# Varying an antibody against a NIPSNAP domain protein

The target is a NIPSNAP domain-containing protein from Pseudomonadota, possibly a single domain of it. The site is largely helical, with neighbouring strand and loop residues.

Target sequence: MIIARWYCQARFGHKQELLAKTREWWTTIGREIGQTDYTITTGSIGAAESVVAVDLRVADLATLSAQWDKLAERADHREWGKAIEPLVVSGSTRWEIYRVVE

Starting antibody Fv: VH: QVQLVQSGAEVKKPGASVKVSCKASGYTFTVFALHWVRQAPGQGLEWMGRIWPKDGDTKYAPRLQDRVTMTRDTSTSTVYMELSSLRSEDTAVYYCARYSGSMGAYWGQGTTVTVSS VL: DVVMTQSPLSLPVTLGQPASISCKSSQSLKDKGGFNQLNWFQQRPGQSPRRLIYWASTRASGVPDRFSGSGSGTDFTLKISRVEAEDVGVYYCMQSYQGPFTFGQGTRLEIK

Co-folded model of the target and the binder:
Amino acid sequence: MIIARWYCQARFGHKQELLAKTREWWTTIGREIGQTDYTITTGSIGAAESVVAVDLRVADLATLSAQWDKLAERADHREWGKAIEPLVVSGSTRWEIYRVVE
Amino acid sequence: QVQLVQSGAEVKKPGASVKVSCKASGYTFTVFALHWVRQAPGQGLEWMGRIWPKDGDTKYAPRLQDRVTMTRDTSTSTVYMELSSLRSEDTAVYYCARYSGSMGAYWGQGTTVTVSS
Amino acid sequence: DVVMTQSPLSLPVTLGQPASISCKSSQSLKDKGGFNQLNWFQQRPGQSPRRLIYWASTRASGVPDRFSGSGSGTDFTLKISRVEAEDVGVYYCMQSYQGPFTFGQGTRLEIK
């Protein structure tokens, strides 16, 4: 079991729109590629309020990689990427992978 | 020890069809897409399409989509590529490949298909 | 379709000297996770292709550290810091940003 975190920072004044686009992605595209066990968070204490993060639970790296491989064929994913570009701080998007300790 | 083992060389006449097999082992067959890539003699690589073995979903290169069919048999961990209405320009080495962005790219040994009149 | 353009197409190199291959895409290959969906493959004479680099700059397992990739967006470079005899072959870039996946024309590396 792993947690994959998608992380970005909203540009000033754009956080609510970015949150809406993030929910849209995971309820549509994410569902269709199998990313259904996720939690959307924003910063509070210790993390900047401009941070938007999504924690996705996935069985292993192979499953995660296969889900990502499906995105190359999706025009809606590419259009979504263009739509969020003005909402995020340039260069702030990344994935971080964590192993769950049970 | 991911392995992709392809069927043997084929010689065909123009207008015929060819069906090439690719047997996968060493991983969970249904997790990753299998791709087909061909290479004409002395030429570069041409992506032909891919199949997702779990549900059989396919995508083909637009230039080939009228002539190519990809199928799979999950019980034997095997994918197939069939190319119809063969032309001399289809003479090539045909590769299957398990491609993942972050989880490796593994290629079969290649299958030579020769189309001659 | 995303067009991939390699240069040079022929690259004679002296043993032990560096080599550099350029690959340019007709559009950005950078995805929403920050990954550039650009791959480098090596095809030795008579062999199947082998992936050297993925995500523009990450070396695949078992690839010697004399191979390095760089670039972002539309401009990418494969470098070999010190060419060895076993490096003879054809090098291809491939974009995996959007289907259909497309390859550069190939760069033939030869020892002169």

Antibody residues carry H: for the heavy chain or L: for the light, numbered sequentially along each chain; target residues have no prefix. The heavy chain starts against the stretch from L61 to E73, while the light chain meets A72, R78 and several tryptophans. All structures and binding effects here come from structure prediction, not from experiments.

## G to M at L:33

Changing G to M at position L:33 is predicted to weaken binding greatly. The glycine, in CDR-L1, only grazes W6, T93, R94 and W95, and with methionine the antibody cannot be placed reliably. A long side chain may be hard to accommodate in the loop as it stands.

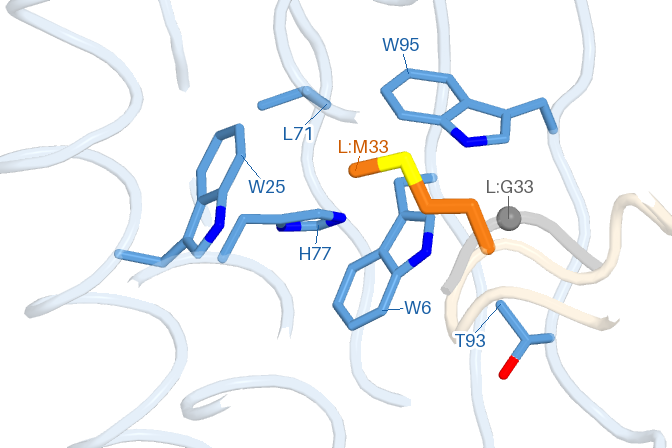
G (gray) to M (orange) at L:33, with target W6, W25, H77 and W95 in blue. In every panel, a dashed line is a polar contact in that particular model; only those that persist from model to model count as bonds in the text.

## R to Y at H:50

With R to Y at position H:50, the candidate comes out far behind the start in the prediction. This CDR-H2 arginine forms a salt bridge with E73, which tyrosine cannot do. No dependable complex emerges, so lost charge and added ring bulk cannot be told apart as causes.

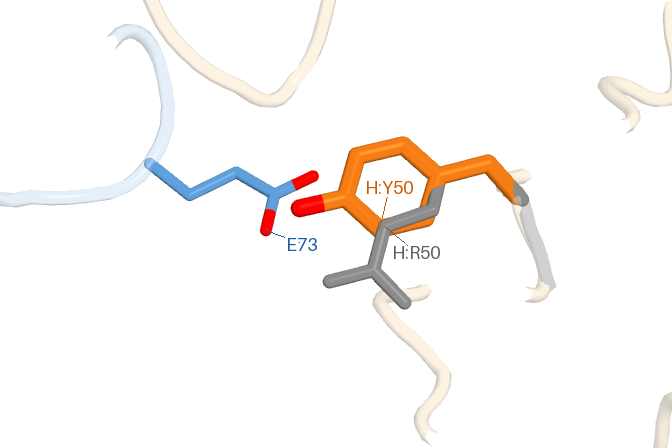
R to Y at H:50 beside E73, overlaid on the earlier pose.

## F to Y at H:32, S to I at H:100

Combining F to Y at position H:32 with S to I at position H:100 is predicted to impair binding severely. H:F32 in CDR-H1 rests on A62, and H:S100 in CDR-H3 hydrogen-bonds to S65 and D69. Isoleucine lacks a hydroxyl for such bonds, but the new pose is uncertain and either substitution could be responsible.

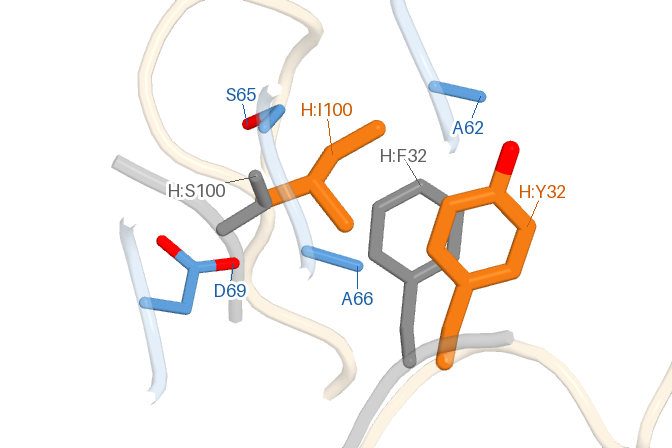
F to Y at H:32 and S to I at H:100 near A62, S65 and D69, overlaid on the earlier pose.

## M to L at H:103, Y to H at L:97

M to L at position H:103 plus Y to H at position L:97 is far inferior by the score. The CDR-H3 methionine lies against L61, A62 and S65, and the CDR-L3 tyrosine against R78. Shorter side chains might loosen either patch, though no trustworthy pose shows which.

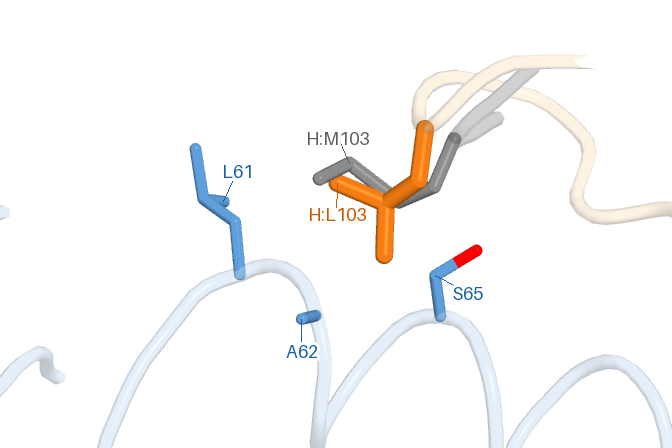
M to L at H:103 near L61, A62 and S65, overlaid on the earlier pose.

## W to K at H:52, S to Y at H:102

A candidate with W to K at position H:52 and S to Y at position H:102 is predicted to bind much worse. H:W52 covers A66, D69 and K70, while H:S102 hydrogen-bonds to S65. Losing a broad ring or crowding a polar contact could each explain why the model finds no clear placement.

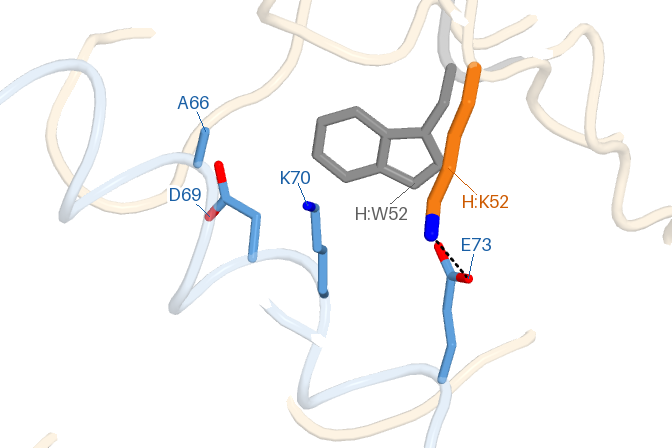
W to K at H:52 with A66, D69, K70 and E73.

## F to L at H:32

F to L at position H:32 falls far behind the start in the prediction. Leucine keeps the hydrophobic character of the ring that touches A62, yet the pose becomes unreliable. That small contact does not explain so large a drop.

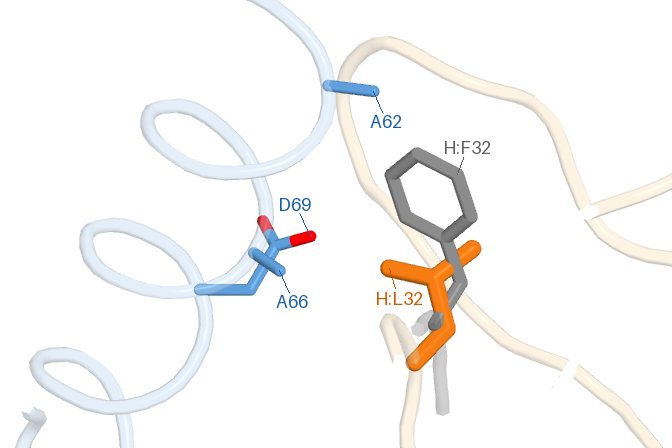
F to L at H:32 with A62, A66 and D69.

## F to Y at H:32

Alone, F to Y at position H:32 is predicted to weaken binding sharply. It adds just a hydroxyl to the ring by A62, but leaves no convincing complex. The earlier pairing therefore cannot establish that H:I100 is harmful.

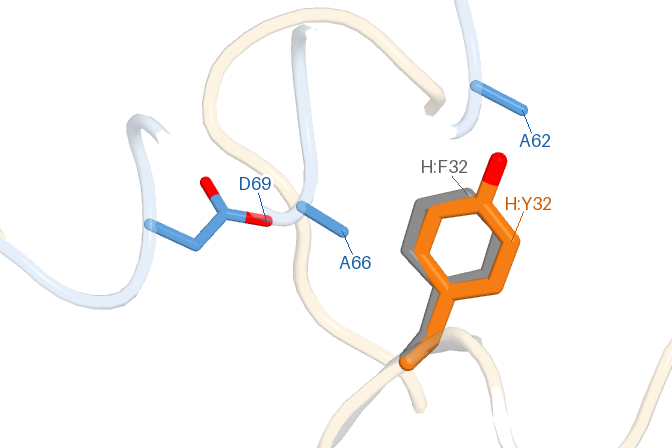
F to Y at H:32 near A62, A66 and D69, overlaid on the earlier pose.

## G to L at L:99

G to L at position L:99 is predicted to improve binding over the start. This CDR-L3 residue keeps its backbone hydrogen bond with A72, and its new side chain leans on E73. H:W52 gains a hydrogen bond to E73, while L:F101 loses contact with A72. The closer fit around E73 probably outweighs that loss, and the substitution is carried forward.

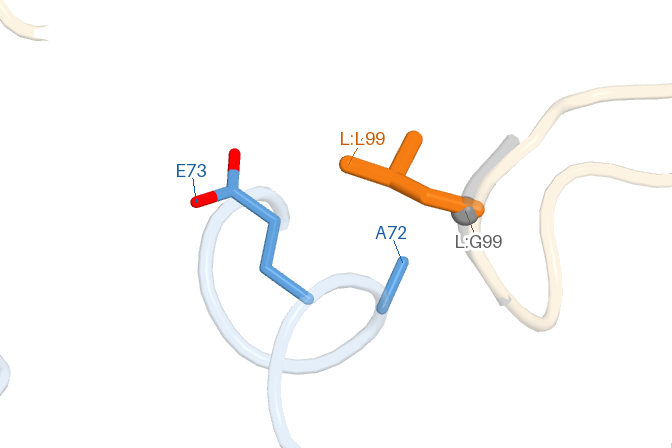
G to L at L:99 with A72 and E73.

## K to G at L:32

K to G at position L:32 is predicted to strengthen binding greatly. In the best design so far, lysine lies against W80; glycine merely brushes W6, H77, W80, G81, I84 and T93, and H:W52 loses contact with A66. The gain may come from removing a long, charged side chain from an aromatic patch, or from freeing the backbone. The glycine is kept.

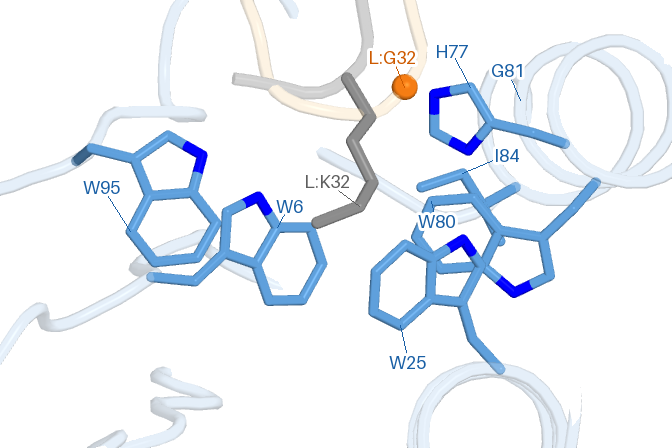
K to G at L:32 among W6, H77, W80, G81 and I84.

## S to H at H:102

S to H at position H:102 leaves predicted binding about unchanged. The hydrogen bond to S65 gives way to a glancing contact, suggesting that this bond is dispensable here. Serine stays.

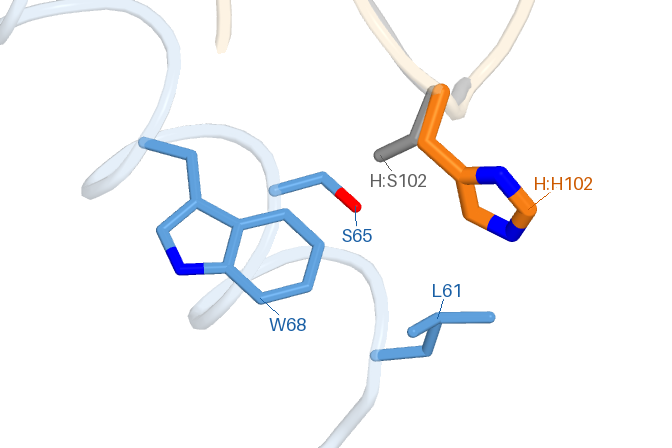
S to H at H:102 with L61, S65 and W68.

## G to T at L:32, G to Y at L:33

G to T at position L:32 with G to Y at position L:33 is far inferior by the score. Where the glycines hardly touch the target, threonine hydrogen-bonds to H77 and meets G81, and tyrosine contacts W6, L71, H77 and W95. However, L:F35 loses W68 and W95, and L:W55 loses W68. The added bulk appears to displace more valuable aromatic packing, and neither substitution is kept.

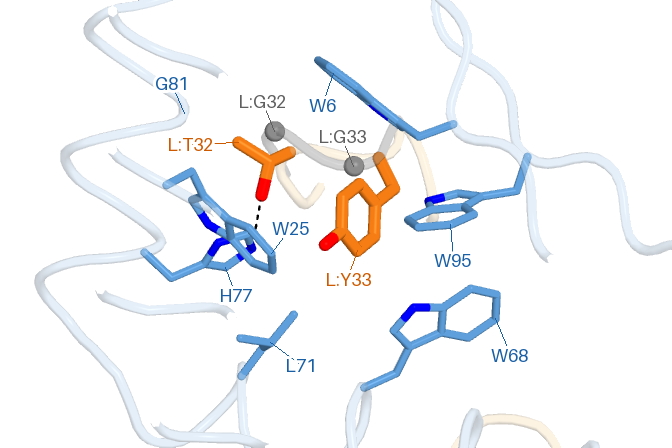
G to T at L:32 and G to Y at L:33 with W6, W68, H77 and W95.

## K to Y at L:30, G to M at L:33

K to Y at position L:30 with G to M at position L:33 comes out ahead in the prediction, becoming the best design so far. L:30 trades a faint contact with G91 for one with T93. Unlike the loosely touching glycine, L:M33 nestles among W6, W25, W26, H77 and W80, and its backbone hydrogen-bonds to W6 and W95.

Flexible, hydrophobic methionine suits an aromatic pocket, yet the same substitution fares badly in the starting design. Glycine at L:32 may now make room, although L:Y30 and L:L99 also differ and could contribute.

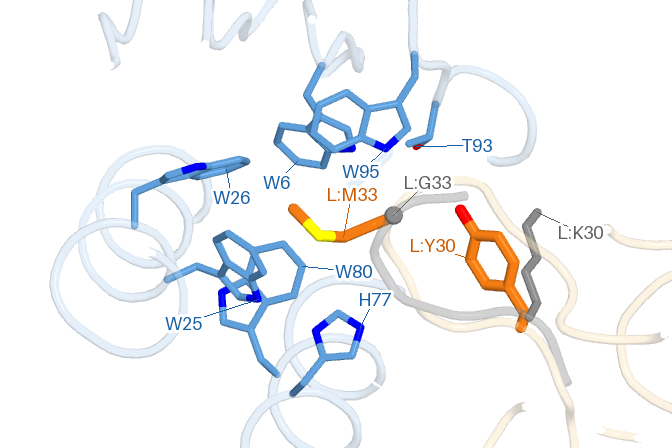
K to Y at L:30 and G to M at L:33 with W6, W25, W26, W80 and T93.

## V to I at H:31

V to I at position H:31 comes out about level in the prediction. Valine sits against A62, whereas isoleucine skims A62 and A66, and H:S102 loses its contact with W68. These contacts seem to matter little, and valine remains.

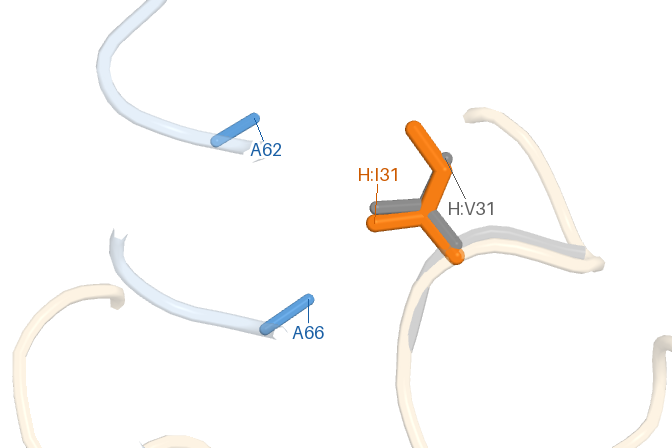
V to I at H:31 with A62 and A66.

## S to N at H:100, F to S at L:35

S to N at position H:100 together with F to S at position L:35 is predicted to impair binding. Asparagine loses the hydrogen bonds to S65 and D69, L:S35 gives up the ring's packing against W68 and W95, and H:W52 slips off D69. Either substitution could account for the decline, and neither is retained.

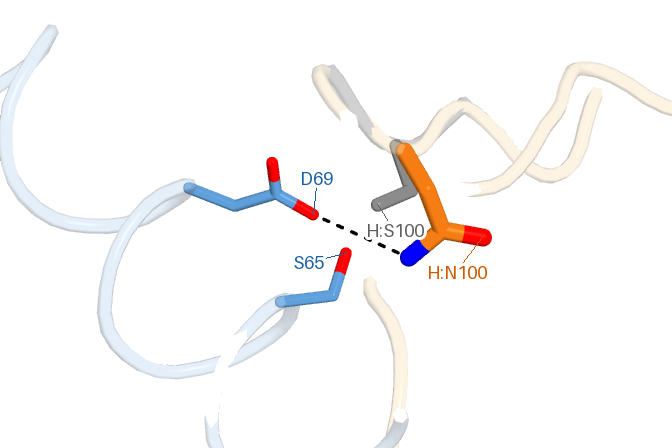
S to N at H:100 with S65 and D69.

## F to L at H:32, R to G at H:50

F to L at position H:32 with R to G at position H:50 roughly ties the best design so far by the score and is not adopted. H:32 shifts from A62 to A66. The salt bridge to E73 disappears, perhaps offset as H:K59 meets E73 and H:W52 regains A66. Since H:L32 is very costly in the starting design, its effect appears to depend on the surrounding sequence.

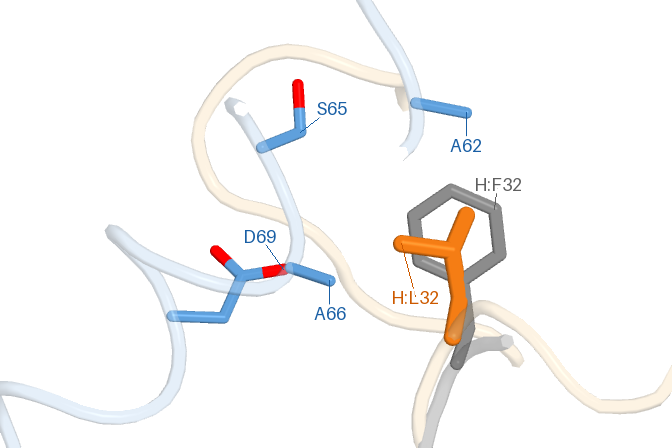
F to L at H:32 with A62, S65, A66 and D69.

## M to L at H:103

M to L at position H:103 is predicted to bind about equally well, so methionine stays. Leucine still touches A62 and S65 and adds L61, but loses a backbone hydrogen bond to S65. This casts suspicion on L:H97 in the earlier pairing, although the light chain has since changed.

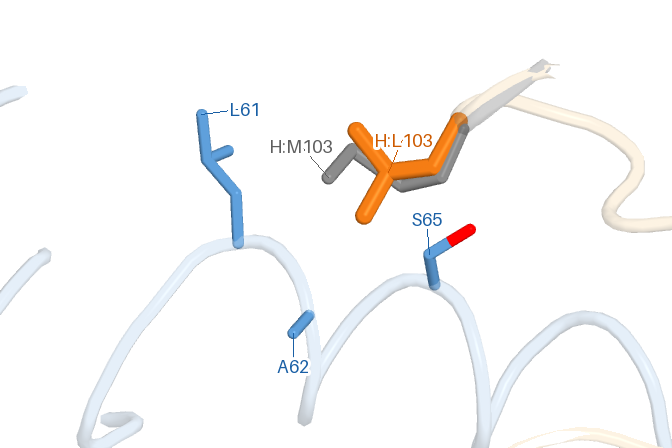
M to L at H:103 with L61, A62 and S65.

## The resulting design

The best design overall is predicted to bind far better than the start. It carries K to Y at position L:30, K to G at L:32, G to M at L:33 and G to L at L:99.

Its sequence: VH: QVQLVQSGAEVKKPGASVKVSCKASGYTFTVFALHWVRQAPGQGLEWMGRIWPKDGDTKYAPRLQDRVTMTRDTSTSTVYMELSSLRSEDTAVYYCARYSGSMGAYWGQGTTVTVSS VL: DVVMTQSPLSLPVTLGQPASISCKSSQSLYDGMGFNQLNWFQQRPGQSPRRLIYWASTRASGVPDRFSGSGSGTDFTLKISRVEAEDVGVYYCMQSYQLPFTFGQGTRLEIK

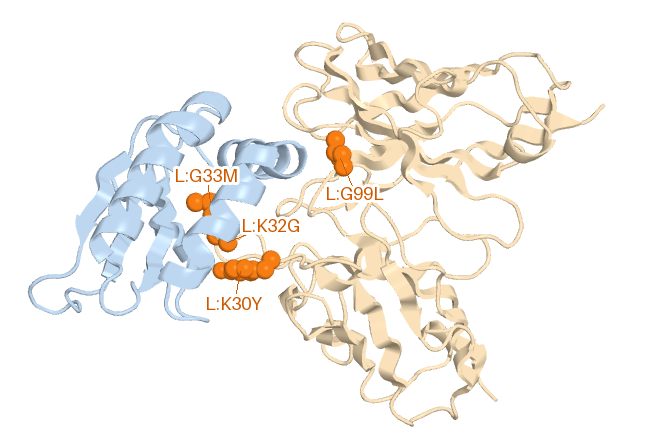
The whole complex, with the target pale blue, the antibody pale orange and side chains that differ from the start as orange spheres.

## What this target wants from a binder

At the tryptophan-rich patch, the predictions favor glycine at L:32 beside a flexible hydrophobic methionine at L:33, a combination seen only with L:Y30. They also favor keeping the rings of L:F35 and L:W55 against W68. In CDR-L3, leucine at L:99 adds packing against E73, while L:Y97 and L:Q98 hold R78.

Along the helical stretch, the favored design uses small residues, H:S100 and H:G101, for hydrogen bonds around S65 and D69. The broad ring of H:W52 covers D69 and K70, and either methionine or leucine serves at H:103. The H:R50 salt bridge and H:S102 hydrogen bond appear replaceable in the later designs.

The predictions argue against lysine at L:32, the threonine and tyrosine pair at L:32 and L:33, and, at least in the starting design, tyrosine at H:32 or H:50. They favor new contacts that leave the aromatic packing around W68 and W95 intact.